# Reading a nanobody interface, mutant by mutant

The target is a nucleotidyltransferase domain-containing protein from an Anaerolineae bacterium, possibly just one domain of it: MTDSVRDHLGIDDLIKDKREAIIQLAAQYGASNVRVFGSVARGDANESSDIDLLIDQDWSRLSGWGGMALVVALEELLGRKVDVATVEELKPHIQKQALKEAVRL

The starting binder is a nanobody: QVQLVESGGSLVQPGGSLRLSCAASGRTFSVLLFGWFRQAPGKEREFVAAITASSGTTNYADSAKGRFTLSRDNTKNTVYLQMNSLKPDDTAVYYCAALVRYKVGGLPVLEIYWGQGTQVTVSS

The site is a mostly hydrophobic helix face on the target (M68, A69, V72 and A73), flanked by the loop residues G64 and W65 on one side and acidic E76 on the other. The nanobody meets it with all three CDR loops and the framework residues F37 and F47. Numbering runs sequentially along each chain, without an antibody scheme.

Every structure and outcome here is a computed prediction, and no binding has been measured. Each mutant is built on the current lead, the best design so far, and compared with it.

## 1. L33F/N59H/I112T

In the starting nanobody, CDR1's L33 packs on target W65, M68 and A69, CDR2's N59 on M68, and CDR3's I112 on W65. The mutant ranks far lower, and no reliable pose emerges. Larger rings may crowd M68 while threonine offers W65 less hydrophobic surface, but the three effects cannot be separated.

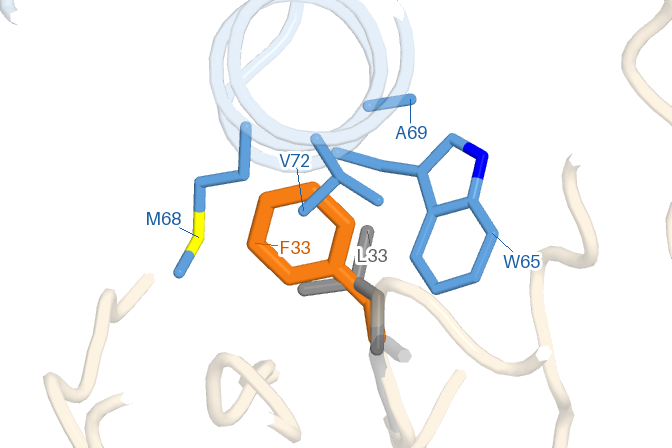
L33F, laid onto the earlier pose beside target W65, M68, A69 and V72, with the old side chain gray, the new one orange and target residues blue. Only one of the repeated predictions is pictured each time, with dashes for its possible hydrogen bonds; a bond that most other predictions lack is treated as absent in the text.

## 2. F34W

F34 in CDR1 only grazes target W65. With tryptophan here, the design ranks higher and becomes the current lead. W34 still only grazes W65, while framework F47 gains packing on target S63. Any benefit is probably indirect, since the larger ring adds no contact itself.

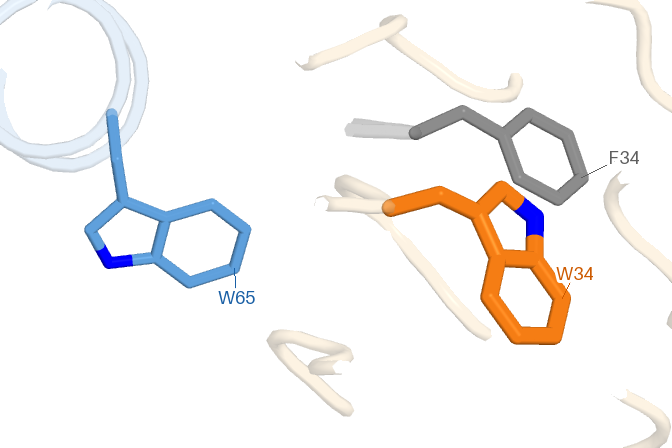
F34W near target W65.

## 3. L32R/A50I/L99F

CDR1's L32 rests on target V72, CDR2's A50 brushes W65 and M68, and CDR3's L99 packs against W65, A69 and V72. Together the mutations rank far lower, leaving the binder's placement uncertain. All three enlarge side chains facing the hydrophobic patch, and one adds charge, so crowding is a plausible cause.

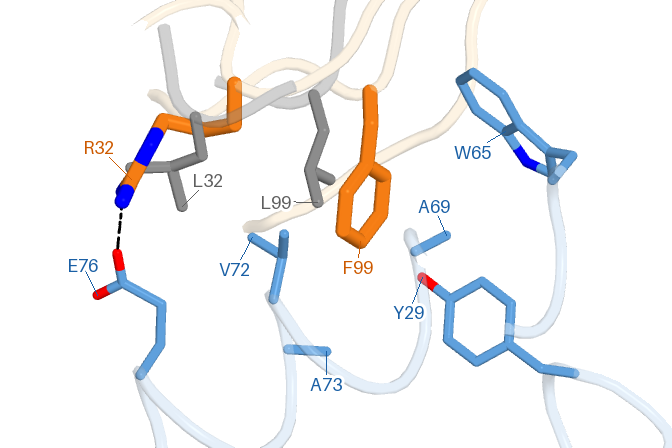
L99F and L32R with target Y29, W65, A69, V72, A73 and E76.

## 4. L32N

This mutation replaces the binder leucine on target V72 with a polar residue of similar size. It ranks lower. N32 still packs on V72, but F47 loses its contact with target S63. An amide is probably a poorer partner than leucine for valine's methyl groups.

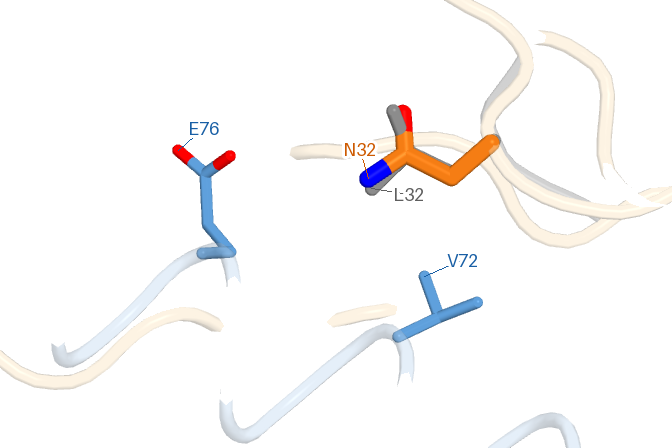
L32N beside target V72 and E76.

## 5. S30K

S30 in CDR1 has no consistent contact with the target. Lysine leaves the ranking about level, and the current lead stays. K30 just reaches target E76 without forming a salt bridge, which suggests that a nearby opposite charge is not enough.

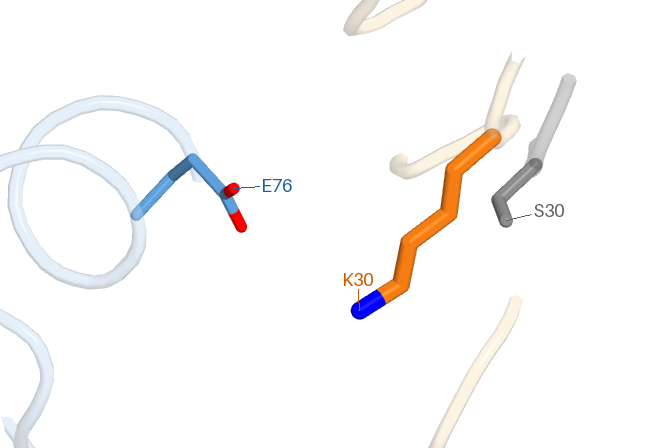
S30K near target E76.

## 6. L32A

Here the binder leucine covering target V72 shrinks to alanine. The result ranks lower. A32 hardly reaches V72, and F47 loses target S63, although L33 picks up V72 and N59 hydrogen-bonds to the target's G66 backbone. Taken with L32N, this suggests that position 32 needs both reach and hydrophobicity.

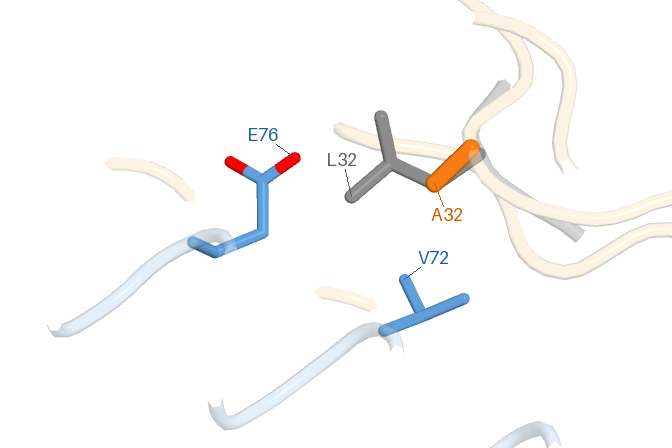
L32A beside target V72 and E76.

## 7. G35F/A98V/I112E

Binder G35 in CDR1 and A98 in CDR3 lightly touch target W65, while I112 packs against it. This combination ranks far lower and yields no dependable pose. Extra bulk at two small positions could disturb the surface that receives W65, though the new charge may also contribute.

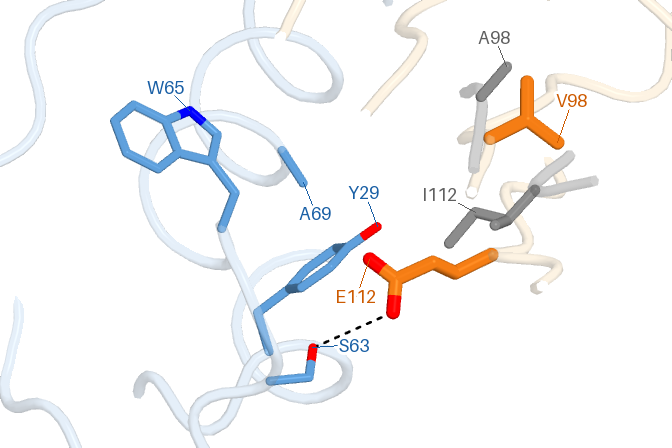
I112E and A98V with target Y29, S63, W65 and A69.

## 8. R101V/L110F

Both positions lie in CDR3. R101 packs on target E76 and forms a salt bridge with it, and L110 packs on A73 and E76. The pair ranks higher and is carried forward in the current lead.

V101 keeps the packing on E76 without the salt bridge. F110 extends to L25 on another target helix, and CDR2's T52 now packs on V72. Broader hydrophobic contact may outweigh an exposed ion pair, but neither mutation can claim the credit alone.

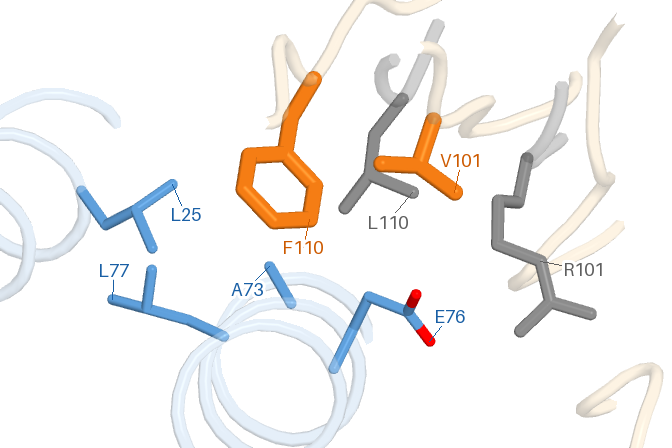
L110F and R101V with target L25, A73, E76 and L77.

## 9. T52V/A97P/A98D

Binder T52 sits on target V72. At the base of CDR3, A97 packs on W65 and A98 skims it. The mutant ranks far lower.

V52 covers M68 and V72, and P97 stays on W65, but D98 has no regular target contact. Binder P108 gains L25 and F110 trades E76 for A69, while I112 loses W65. Proline and a new charge may distort the base of the loop.

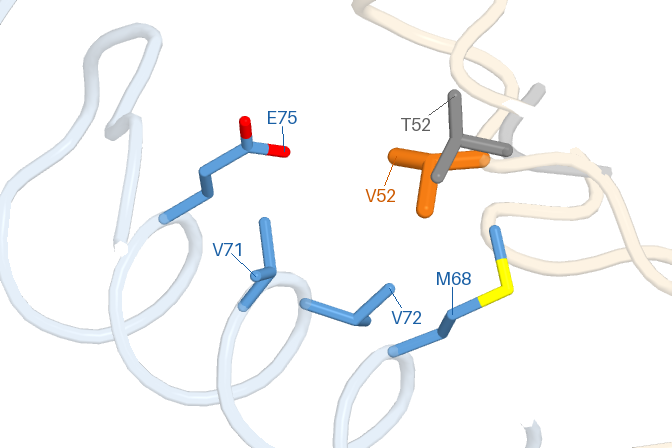
T52V with target M68, V71, V72 and E75, the old binder laid onto the new pose.

## 10. T52V/F110L/I112D

In the current lead, T52 packs on target V72, F110 on L25, A73 and E76, and I112 on W65. This set ranks higher, and all three mutations are kept.

V52 stays on V72, now with a wholly nonpolar side chain. L110 packs on L25, Y29 and A73, with a backbone hydrogen bond to target Q28. D112 hydrogen-bonds to W65, presumably at its ring NH. Elsewhere L32 gains A73, L33 trades A69 for V72, and F37 gains G64 as F47 leaves G64 and W65. The new hydrogen bonds may anchor CDR3, though no mutation is isolated. Evidently V52 can be tolerated, which points toward A97P or A98D in mutant 9.

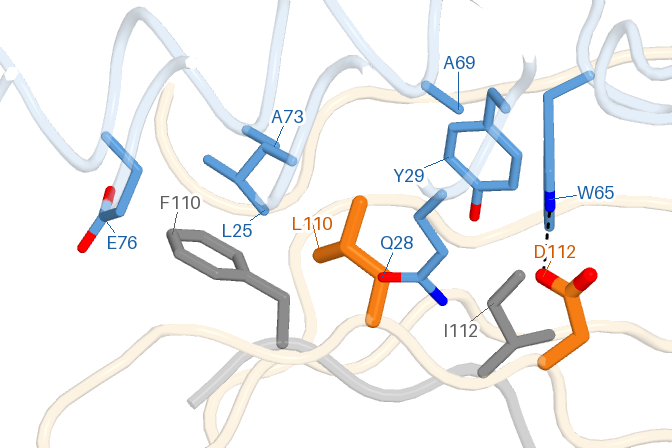
F110L and I112D with target L25, Q28, Y29, W65, A69, A73 and E76.

## 11. L107I/L110F

CDR3's L107 packs on target E20 and A21, while L110 contacts L25, Q28, Y29 and A73. The ranking barely moves, so neither mutation is kept. I107 loses steady contact, whereas F110 retains the backbone hydrogen bond and trades Y29 for E76. Position 110 seems to accept either large hydrophobic residue.

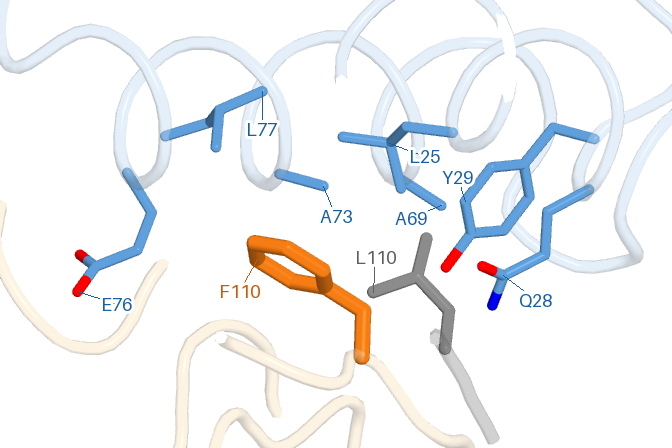
L110F with target L25, Q28, Y29, A69, A73, E76 and L77.

## 12. S30N

Binder S30 still makes no lasting contact with the target. Asparagine ranks higher, and this mutant becomes the current lead. N30 makes no lasting contact either, so the interface contacts do not explain the gain.

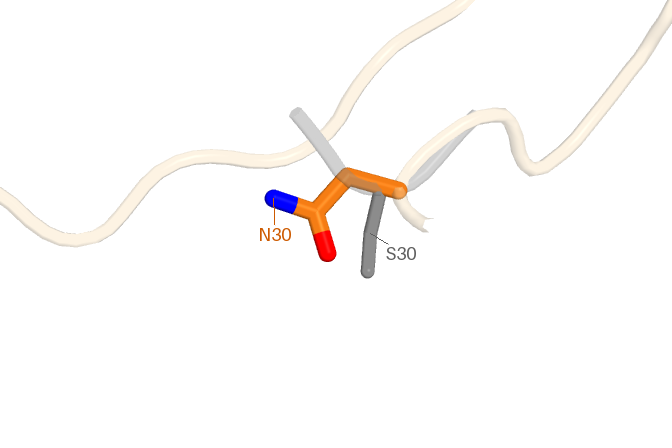
S30N, with no target residue close enough to be drawn.

## 13. W34D

The binder's W34, which lightly touches target W65, becomes a small acid. The mutant ranks about the same, and W34 stays. D34 touches W65 just as lightly. This tolerance argues against reading the earlier F34W result as a need for a large ring.

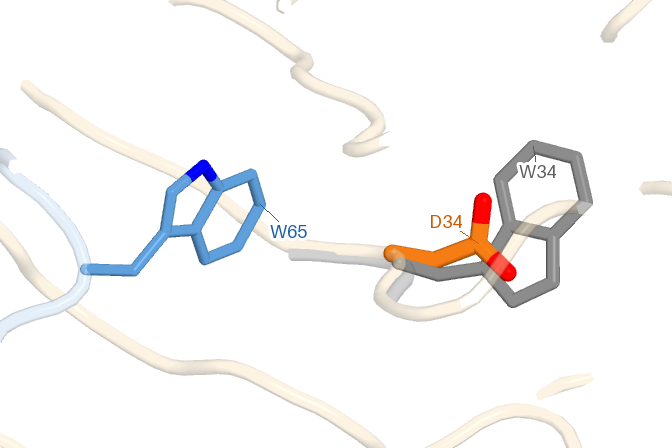
W34D near target W65.

## 14. T28G/V52I/P108L

CDR1's T28 has no stable target contact, V52 packs on target V72, and CDR3's P108 lies against A21 and L25. With these mutations the design ranks far lower.

G28 remains out of contact and I52 adds M68, while L108 moves over to target E76 and L77. Binder L107 loses E20, L32 loses A73 and F47 loses M68. Proline may hold CDR3 against the helix bearing A21 and L25, although the other mutations could share the blame.

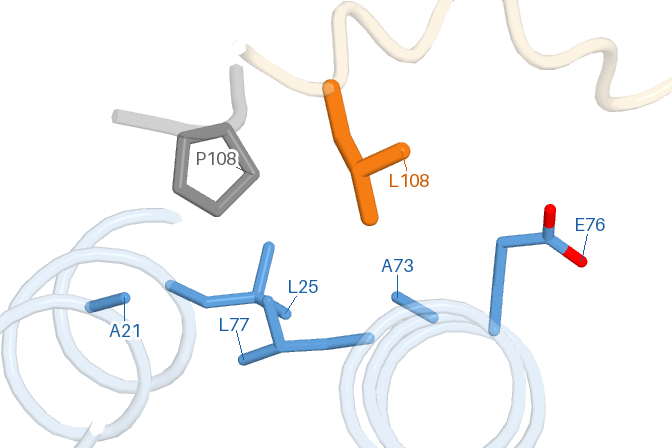
P108L with target A21, L25, A73, E76 and L77.

## 15. L32N/G35Q/L99Y

Binder L32 now spans target V72, A73 and E76, G35 grazes W65, and L99 packs on W65 and A69. The mutant ranks far lower.

The pose shifts and new hydrogen bonds appear: N32 to the target's A69 backbone, Q35 to the S63 and W65 backbone, and Y99 to S63. Meanwhile L33 loses M68 and V72, and F37 loses W65. The added polar contacts apparently fail to repay the lost hydrophobic packing.

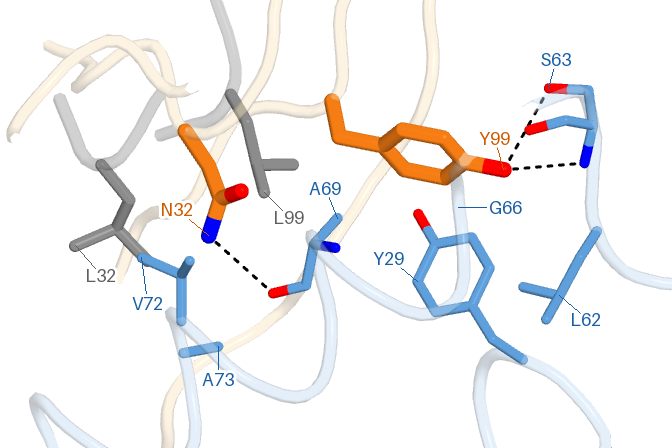
L99Y and L32N with target Y29, L62, S63, G66, A69, V72 and A73.

## 16. L32R/L110T

These mutations replace two binder leucines: L32 on target V72, A73 and E76, and L110 on L25, Y29 and A73, with its backbone bond to Q28. The pair ranks far lower.

R32 keeps V72 and forms a salt bridge with E76. T110 hydrogen-bonds to Y29 but gives up the leucine's packing and the Q28 bond. Binder K103 gains E76, while V52, L107 and P108 lose V72, E20 and A21, respectively. Again, polar gains seem a poor exchange for nonpolar coverage.

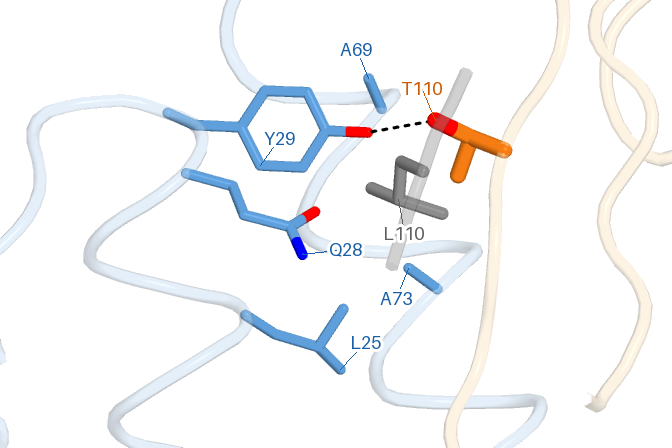
L110T with target L25, Q28, Y29, A69 and A73.

## 17. A98L/D112E

Binder A98 just brushes target W65, and D112 hydrogen-bonds to it. Lengthening both gives a design that ranks far lower. L98 and E112 preserve those interactions, while L110 gains packing on Q28 and L32 loses V72. These modest changes explain little of the drop, though extra length may strain the base of CDR3.

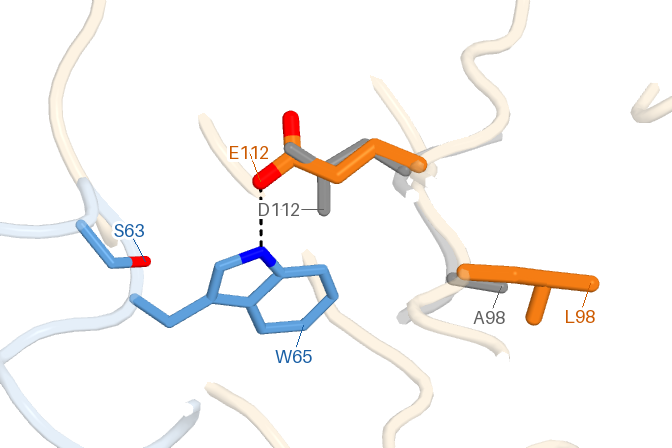
D112E and A98L with target S63 and W65.

## 18. L99S

CDR3's L99 packs on target W65 and A69. On its own, serine ranks lower. S99 keeps W65 but loses A69, which L33 picks up. New hydrogen bonds join binder S54 to target E76 and D112 to Y29, yet they apparently cannot replace leucine's filling of the hydrophobic center.

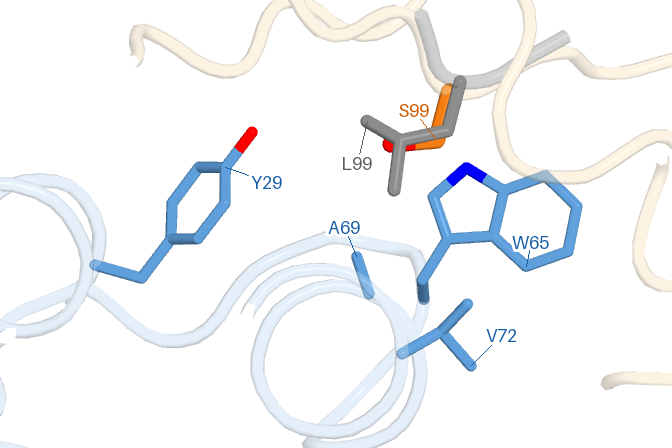
L99S with target Y29, W65, A69 and V72.

## The final design and what the target favors

The best design overall is mutant 12, which carries S30N/F34W/T52V/R101V/I112D, with position 110 back at its original leucine. It ranks far higher than the start, and its interface is predicted with confidence.

Its sequence is: QVQLVESGGSLVQPGGSLRLSCAASGRTFNVLLWGWFRQAPGKEREFVAAIVASSGTTNYADSAKGRFTLSRDNTKNTVYLQMNSLKPDDTAVYYCAALVVYKVGGLPVLEDYWGQGTQVTVSS

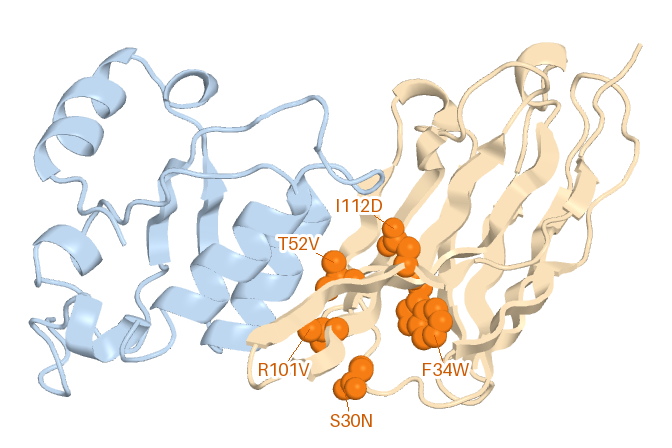
The final complex, with the target pale blue, the binder pale orange and side chains that differ from the start as orange spheres.

The predictions favor hydrophobic coverage of the target's W65, M68, A69, V72 and A73. Binder leucines at 32, 33 and 99 supply much of it, supported by F37, F47, A50, V52, N59 and A97. The evidence is clearest at 32 and 99, where single mutations to smaller or polar residues rank lower.

They also favor a CDR3 that reaches the target helix bearing A21 and L25, with proline at 108 and leucine or phenylalanine at 110. A short hydrogen-bond acceptor, D112, suits target W65. These preferences are less certain because they come from combined mutations. Position 34 is permissive, and the advantage of N30 remains unexplained.

The modelled results argue against enlarging the small binder residues at 35, 50, 97 and 98, although these too change only in combination. They also discourage giving up packing to gain hydrogen bonds or a salt bridge with target E76, which the best design does without.